# Nanobody design against BilS

The target is the flavodoxin family protein BilS from Neglectibacter timonensis.

Target sequence: MKAYKYSIVYSSRTGNTEFLARAIREALPQESCEYFGPAERRALKSSLLFIGFWTDKGACDSDTSLFLNAVHNKRIFLFGTAGFSGNDSYYEAILTQVKELIDPSNRILGAFLCQGKMPAPVRRRYEELLRQNPGDSKVRQLLENFDRAADHPNAADCEALLRCVEQALKKF

Starting nanobody (VHH), numbered sequentially along the chain: QVQLQESGGGLVQAGGSLRLSCVASGRTDDLKSFVWFRQAPGKERKFVAAIRDGGTYYAESVKGRFTISRDNAKNTVHLQMNSLKPEDTAVYYCHSIDDLLPQVYWGKGTQVTVSS

Predicted starting complex, target first:
């Protein structure tokens, strides 16, 4: 594997995406990490960027959107969290929208999404939907998903993330 | 249940203009982003334009010619297409992702044909 320098940039509201970012840093050579933290111009000195977001409004959060405007001529690995357990078409749709924010001068080496714990207002919204239609089994499943999401991201999510990172680095 | 319905397609000569509309119906409160894709015969779907709270985004091939906009009062998203070229010929699809449920929505598409 070719020697390289990298930066890890992440946006995290509840710690979900930060947890994933720390797993990447622990798996890679520490001396090669030029920046670790929230979006900042300092991170742009690296040719390889790990960019972590949380899902907001069907795409990435606004801090990540803003940072991506400044990213050019880089190799990128995207990682992030969403509130729902793996639905391949759903995660693929989110990633498609995030990738459209990335200037074509960049090369995307890989991407990863996993479930992360959701904010309490989402549960209240589901409870209201269930109150309006108590027999709705779909909404009951969403409540179960909300409660299950509290256990994510976890060690298995990190293992899956690091497998994706390993594959992406083969392309670097 | 959410439905997306496109309209405004048709036949137009090169250099002309069309305005596409996408009307969202059903439970639309959590549709925070809308995307136009297009698909030429035998080709894969390609991104055209997107609108979300953080702004508007365009494919390089349409930048400066197409404008996406949203009328929240009517739950409608528009794509104003100016300076049309034969290469813009495609079925145009409206697309959205639910912010509350793990659901992806596609319209049935509207045909745009640009003659030289």
């Amino acid at each position: 594997m070719k020697a390289y320098k990298y930066s890890i940039v992440y946006s995290s509201r509840t710690g979900n995406t930060e947890f994933l970012a720390r797993a990447i840093r622990e798996a890679l050579p520490q001396e090669s990490c030029e920046y670790f933290g929230p979006a900042e111009r300092r991170a742009l000195k690296s040719s390889l960027l790990f960019i972590g977001f949380w899902t907001d409004k069907g795409a990435c959060d606004s801090d990540t959107s803003l940072f991506l405007n400044a990213v050019h001529n880089k190799r990128i690995f995207l990682f992030g969290t969403a509130g729902f357990s793996g639905n391949d078409s759903y995660y693929e749709a989110i990633l498609t929208q995030v990738k459209e924010l990335i200037d074509p001068s960049n090369r995307i080496l890989g991407a990863f999404l996993c479930q992360g714990k959701m904010p309490a207002p989402v549960r209240r919204r589901y409870e209201e939907l269930l109150r309006q239609n108590p027999g709705d089994s779909k909404v009951r499943q969403l409540l179960e998903n909300f409660d299950r999401a509290a256990d994510h991201p976890n060690a298995a999510d990190c293992e899956a993330l690091l497998r994706c990172v390993e594959q992406a680095l083969k392309k670097f | 249940q959410v439905q997306l319905q496109e309209s405004g397609g048709g036949l137009v000569q090169a250099g002309g203009s069309l305005r596409l509309s996408c009307v969202a119906s059903g439970r639309t409160d959590d549709l925070k982003s809308f995307v136009w894709f297009r698909q030429a015969p035998g080709k894969e779907r390609k991104f055209v334009a997107a609108i979300r709270d953080g702004g508007t985004y365009y494919a390089e091939s349409v930048k400066g010619r197409f404008t996406i906009s949203r009328d929240n009062a009517k739950n409608t998203v528009h794509l104003q297409m100016n300076s049309l070229k034969p290469e813009d010929t495609a079925v145009y699809y409206c697309h959205s992702i639910d912010d509350l449920l793990p659901q992806v929505y596609w319209g049935k598409g509207t045909q745009v044909t640009v003659s030289s």

All structures here are computed, and every effect on binding is a prediction drawn from them rather than a measurement.

## 1. K32H and L100F

Together, K32H in CDR1 and L100F in CDR3 are predicted to stabilize the complex greatly. The starting nanobody cannot be placed reliably on BilS, so there are no earlier contacts to compare. In the mutant, His32 rests against target Lys57. Phe100 nestles among target Val122, Arg125, Tyr126 and Leu129, and its backbone hydrogen-bonds to Tyr126.

A broad aromatic ring plausibly suits this largely nonpolar helical patch, although either change could contribute. The mutant becomes the reference, the best design so far and the base for further changes.

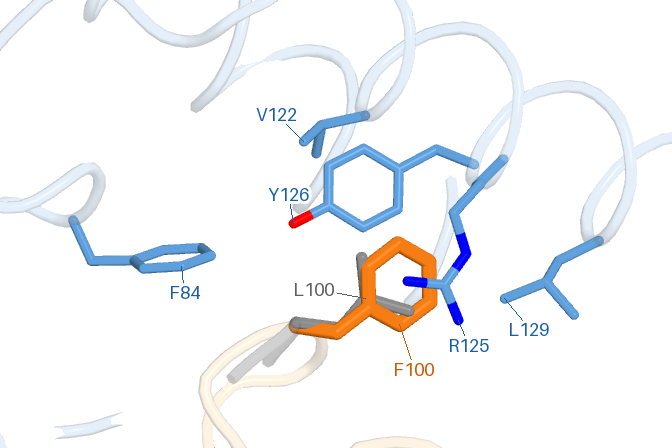
Close-up of L100F near target Phe84, Val122, Arg125, Tyr126 and Leu129, with the old side chain gray, the new one orange and target residues blue. Each close-up shows one of several predicted models, with close polar atoms joined by dashes; the text follows the consensus of the predictions, so the two can differ.

## 2. S33N and P102G

The mutant carrying S33N and P102G is predicted to be advantageous. In CDR1, Ser33 hydrogen-bonds to target Gln97. Asn33 keeps that bond and also reaches the backbone of target Lys57, linking a helix and a loop of BilS. In CDR3, Pro102 lies against target Phe84 and Tyr90, which Gly102 only grazes.

The added bond may outweigh the lost packing, or glycine may let the loop settle more comfortably. Both changes enter the reference.

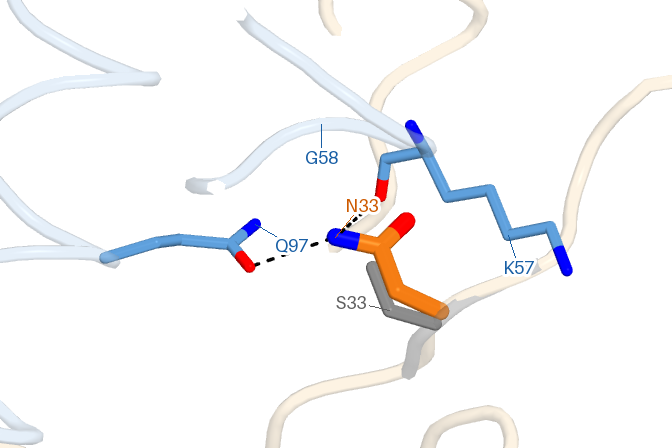
Close-up of S33N with target Lys57, Gly58 and Gln97.

## 3. F100D and L101F

Pairing F100D with L101F in CDR3 is predicted to destabilize the complex. Asp100 keeps the backbone bond to target Tyr126 and forms a salt bridge with Arg125, but gives up the ring's nonpolar contacts. Phe101 covers target Arg125, Tyr126, Leu129 and Leu142, whereas the binder's Leu101 only skims Phe84 and Leu142.

A ring next door apparently does not replace one at position 100. Binder Asp99 also ends up near target Asp56, where like charges may repel. Neither change is kept.

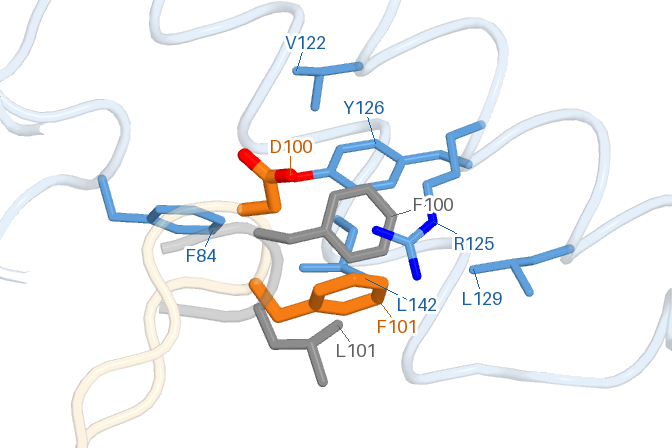
Close-up of F100D and L101F with target Phe84, Val122, Arg125, Tyr126, Leu129 and Leu142.

## 4. D30W and G102T

D30W with G102T is predicted to be severely damaging. Asp30 in CDR1 forms a salt bridge with target Arg125, which the uncharged Trp30 merely brushes. Thr102 makes fuller contact with target Phe84 and Tyr90 than glycine does, and binder Arg27 no longer sits near the like-charged Arg125.

Those apparent gains do not rescue the mutant. The lost salt bridge is a likely cost, and a branched residue may also constrain CDR3. The reference stands.

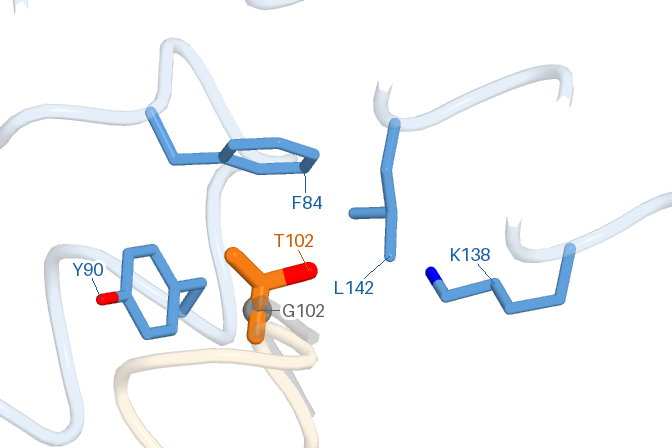
Close-up of G102T with target Phe84, Tyr90, Lys138 and Leu142.

## 5. N33T, R52A and F100V

A large destabilization is predicted for N33T, R52A and F100V combined. Thr33 still bonds to the backbone of target Lys57 but no longer to Gln97. Ala52 in CDR2 loses the arginine's hydrogen bond to that same glutamine. Val100 keeps its backbone bond to target Tyr126, yet seems too short to cover the surrounding patch.

Polar and nonpolar contacts disappear together, so the cost cannot be assigned to one change. All three are dropped.

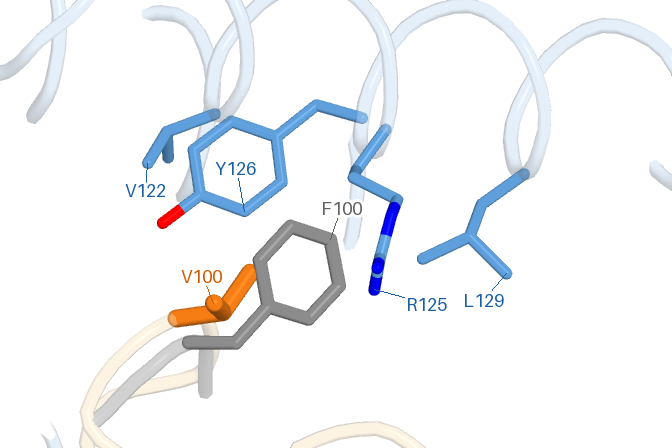
Close-up of F100V with target Val122, Arg125, Tyr126 and Leu129.

## 6. D30E, R52A and D99L

This mutant combines D30E, R52A and D99L, and is predicted to destabilize the complex strongly. Glu30 preserves the salt bridge with target Arg125, while Ala52 again loses the bond to Gln97. Asp99 in CDR3 hydrogen-bonds to target Tyr90 and the backbone of Lys57 and Gly58. Leu99 replaces these bonds with nonpolar contact along Thr55 to Gly58, Tyr90 and Ile94.

Removing Arg52 is common to this mutant and the last, which makes it a suspect without isolating it. The reference is unchanged.

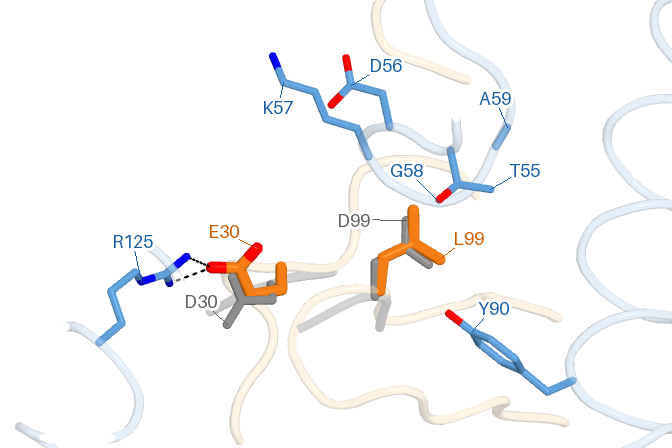
Close-up of D99L and D30E with target Thr55 to Ala59, Tyr90 and Arg125.

## 7. N33R, D98N and Q103V

The combination of N33R, D98N and Q103V is predicted to be highly damaging. Arg33 lies along target Ala59 and Gln97 and still bonds to the glutamine, but loses asparagine's bond to the Lys57 backbone. In CDR3, neither residue at position 98 makes lasting contact with BilS, and Val103 gives up a faint contact with target Tyr90.

Arginine may be too long to link the loop and helix as asparagine does. None of the changes is carried forward.

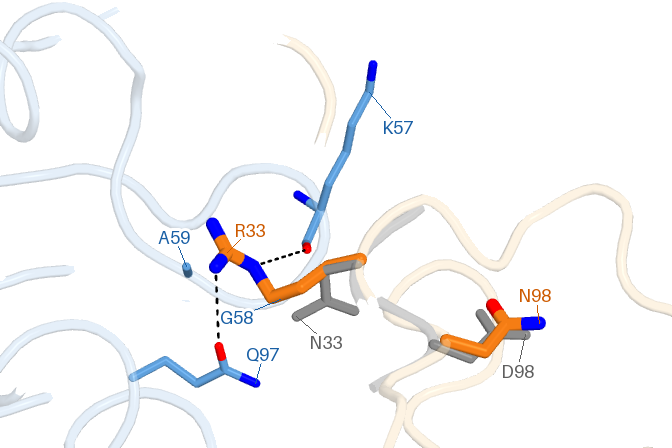
Close-up of N33R and D98N with target Lys57, Gly58, Ala59 and Gln97.

## 8. Y57W and I97D

Y57W and I97D together are predicted to destabilize the complex so heavily that no reliable binding arrangement emerges. In the reference, binder Tyr57 in CDR2 leans on target Leu101, and binder Ile97 in CDR3 fits among target Gly58, Tyr90, Ala93 and Ile94.

Burying a carboxylate in that mostly nonpolar site would be costly, making I97D the likelier cause, though the bulkier tryptophan may contribute. Both are discarded.

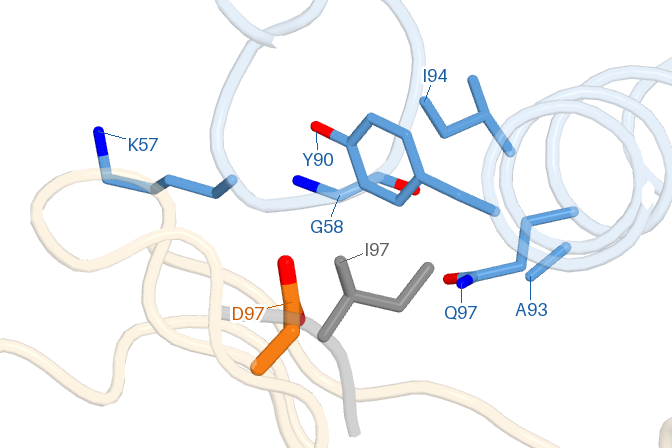
Close-up of I97D with target Lys57, Gly58, Tyr90, Ala93, Ile94 and Gln97.

## 9. L101F and G102S

Changing adjacent CDR3 residues through L101F and G102S is predicted to be damaging. Phe101 meets target Leu129 and Leu142, and Ser102 sits against target Phe84, where the old residues make only glancing contact.

The contacts do not explain the loss, since they look more extensive than before. Added bulk or reduced flexibility may strain the loop. The reference keeps Leu101 and Gly102.

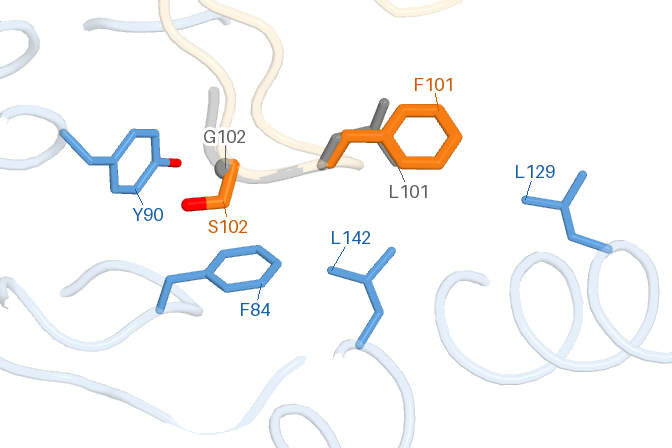
Close-up of L101F and G102S with target Phe84, Tyr90, Leu129 and Leu142.

## 10. H32Y and F100L

With H32Y and F100L, the complex is predicted to be destabilized. Tyr32 contacts target Lys57 much as histidine does. Leu100 retains target Arg125 and Tyr126, including the backbone bond, but no longer reaches Val122 or Leu129. Binder Asp99 also loses its bonds to the backbone of target Lys57 and Gly58.

Leucine seems to fill the patch less completely than phenylalanine, although H32Y may share the cost. Neither change is adopted.

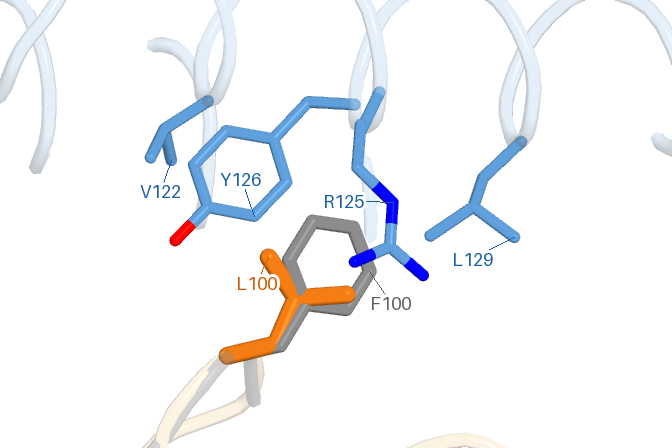
Close-up of F100L with target Val122, Arg125, Tyr126 and Leu129.

## 11. G54E, G55R and D98N

G54E and G55R in CDR2, joined by D98N in CDR3, are predicted to stabilize the complex. None of these positions holds a persistent contact with BilS before or after. Elsewhere, binder Arg27 gains contact with target Leu129, and binder Asn33 settles against target Lys57 as Asp99 eases away from that lysine while keeping its hydrogen bonds.

Direct contacts offer no explanation, so the benefit may come through loop shape or charge balance. D98N also appears in mutant 7, showing that a change can belong to both favorable and unfavorable combinations. This mutant becomes the reference.

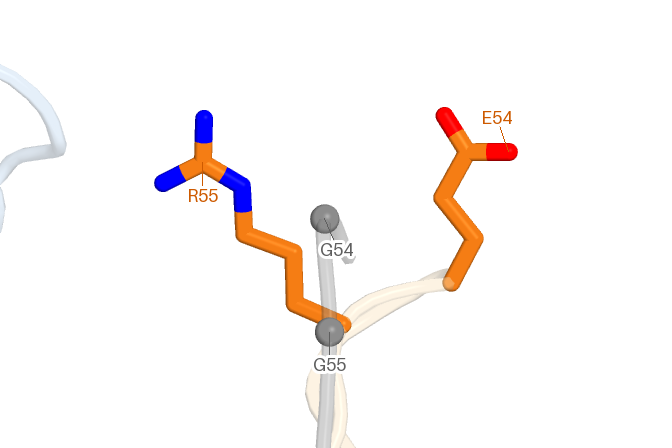
Close-up of G55R and G54E, with no target residue near enough to be drawn.

## 12. N33D and G102N

For N33D with G102N, the prediction is severe damage, and the nanobody can no longer be positioned with confidence. In the reference, Asn33 bonds to target Gln97 and the Lys57 backbone, while Gly102 lies lightly beside target Phe84 and Tyr90.

Aspartate is about the size of asparagine, but its charged side chain cannot donate a hydrogen bond, which may break the link. Asn102 could also crowd or reshape CDR3. The reference stays as it is.

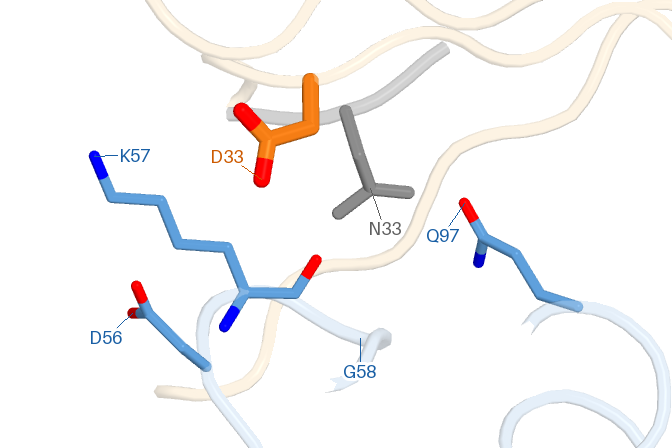
Close-up of N33D with target Asp56, Lys57, Gly58 and Gln97.

## 13. D53Q and F100H

The D53Q and F100H mutant is predicted to destabilize the complex markedly. Gln53 in CDR2 still touches target Lys57 but cannot form the aspartate's salt bridge. His100 keeps only the backbone bond to target Tyr126. Binder Arg27 also leaves target Leu129, and binder Asp99 approaches the like-charged target Asp56.

A smaller, more polar ring appears to be a poor substitute for phenylalanine, though the lost charge pair could matter as much. Both changes are set aside.

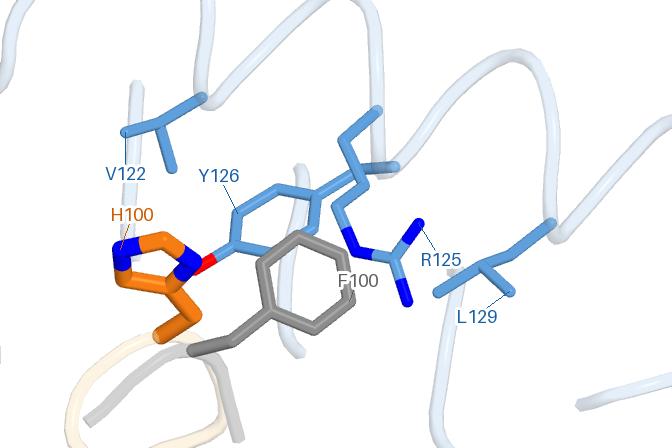
Close-up of F100H with target Val122, Arg125, Tyr126 and Leu129.

## 14. Y57H and D99S

Y57H alongside D99S is predicted to be tolerated, with about the same stability as the reference. Binder His57 keeps the tyrosine's contact with target Leu101, and also touches target Glu100 and bonds to its backbone. Ser99 loses the aspartate's bonds to the backbone of target Lys57 and Gly58, and only skims that loop.

A gain may be offsetting a loss, or both effects may be small. With no clear advantage, the reference is retained.

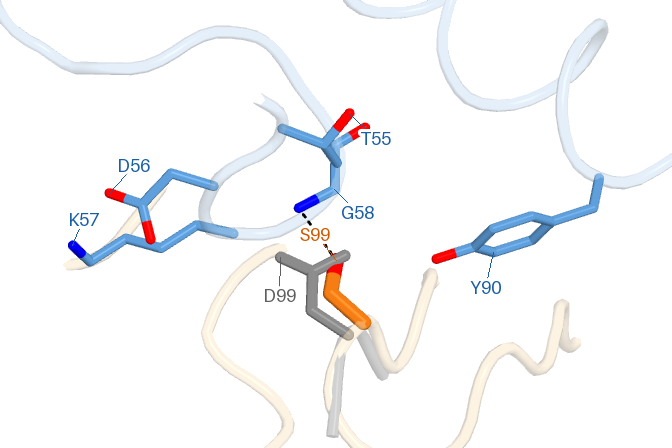
Close-up of D99S with target Thr55, Asp56, Lys57, Gly58 and Tyr90.

## 15. D99I and V104L

Essentially no change in stability is predicted for D99I and V104L, both in CDR3. Ile99 trades the hydrogen bonds to the target's Lys57 and Gly58 backbone for contact with Asp56. Leu104 keeps valine's contacts with target Tyr90 and Ala93 and extends to Ser89.

Together with mutant 14, this suggests that the Asp99 bonds are dispensable in some settings, and that their loss alone may not explain mutant 6. The changes are tolerated but not carried forward.

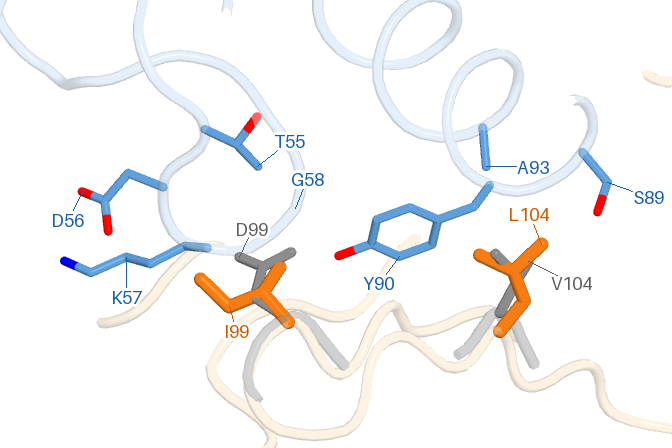
Close-up of D99I and V104L with target Thr55 to Gly58, Ser89, Tyr90 and Ala93.

## 16. D30W, N33Y and H95S

Introducing D30W, N33Y and H95S is predicted to be very damaging. Trp30 exchanges the salt bridge with target Arg125 for contact with Leu129. Tyr33 spreads over target Gly58, Ala59 and Gln97, keeping the bond to Gln97 but losing the one to the Lys57 backbone. Ser95 loses histidine's light contact with target Ala93 and Gln97.

Binder Arg52 shifts its hydrogen bonding from target Gln97 to Ser65 and the Cys60 backbone, and binder Ile97 loses target Ile94. The tyrosine's bulk may be displacing its neighbors. The reference remains in place.

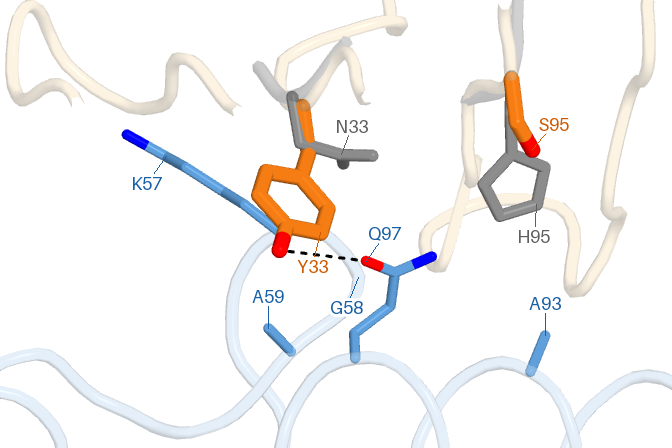
Close-up of N33Y and H95S with target Lys57, Gly58, Ala59, Ala93 and Gln97.

## 17. D30G and N33L

Two CDR1 changes, D30G and N33L, are together predicted to destabilize the complex. Gly30 has no side chain to pair with target Arg125. Leu33 touches target Gly58 and Gln97 but cannot make asparagine's hydrogen bonds. Binder Arg52 loses its bond to Gln97, and framework Phe37 parts from target Thr96.

Binder Arg27 finds a salt bridge with target Asp136, and Arg52 bonds to the target's Cys60 backbone, but these seem not to repay the losses. Neither change is kept.

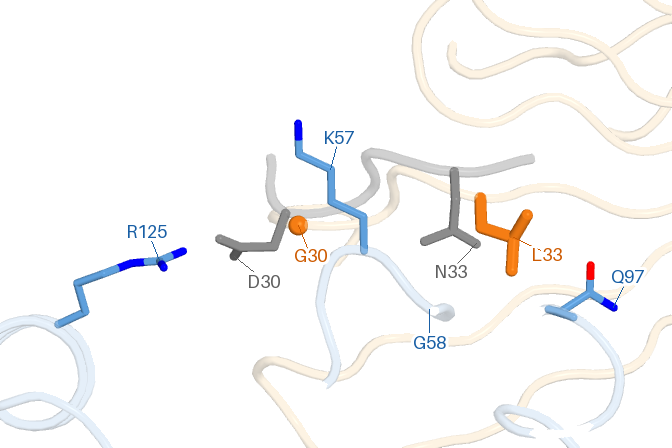
Close-up of N33L and D30G with target Lys57, Gly58, Gln97 and Arg125.

## 18. D30Y, N33Y and F100Y

Three tyrosine changes, D30Y, N33Y and F100Y, are predicted to destabilize the complex greatly, leaving no dependable model of the interface. They remove the acid that pairs with target Arg125, enlarge the residue linking target Lys57 and Gln97, and add a hydroxyl to the ring beside target Val122 and Leu129.

Aromatics at positions 30 and 33 also feature in the heavily destabilized mutant 16, so this result says little about F100Y alone. The reference is unchanged.

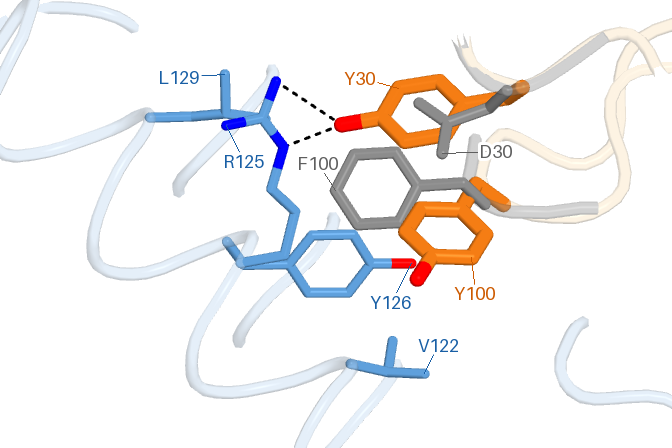
Close-up of F100Y and D30Y with target Val122, Arg125, Tyr126 and Leu129.

## The best design

Mutant 11 is the best design overall. It carries K32H, S33N, G54E, G55R, D98N, L100F and P102G, has a confidently modeled interface, and is predicted to form a far more stable complex than the starting nanobody.

Final sequence: QVQLQESGGGLVQAGGSLRLSCVASGRTDDLHNFVWFRQAPGKERKFVAAIRDERTYYAESVKGRFTISRDNAKNTVHLQMNSLKPEDTAVYYCHSINDFLGQVYWGKGTQVTVSS

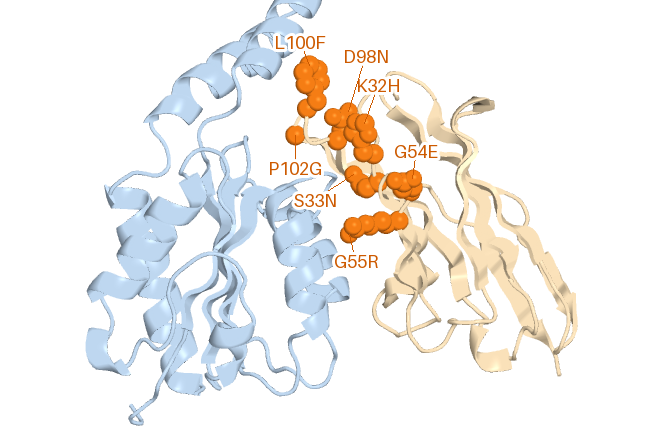
The whole final complex, with BilS pale blue, the nanobody pale orange and side chains that differ from the start as orange spheres.

## What BilS wants from a binder

Every mutant combines several changes, so preferences at individual positions are inferences.

The predictions favor nonpolar CDR3 side chains on two helical patches. Binder Phe100 covers target Val122, Arg125, Tyr126 and Leu129, while binder Ile97 and Val104 sit against target Tyr90 and Ala93. Binder Leu101 adds contact with target Leu142, and framework Phe37 and Phe47 meet target Thr96 and Glu100.

Polar contacts appear to fix the arrangement. The models favor a compact, neutral amide at binder position 33 to link the target's Lys57 backbone with Gln97, supported by binder Arg52 at Gln97 and His32 at Lys57. They also favor acids at binder positions 30 and 53, opposite target Arg125 and Lys57. Binder positions 57, 99 and 104 accept some variation, and the favorable combination of Glu54, Arg55 and Asn98 seems to act indirectly.

The predictions argue against replacing Phe100 with a smaller or more polar residue, putting a charge at position 97, trimming Arg52, or giving position 33 bulk or charge. They also disfavor mutants with an aromatic at position 30 or 101, or with Ser, Thr or Asn in place of Gly102, even where these add contact with the target.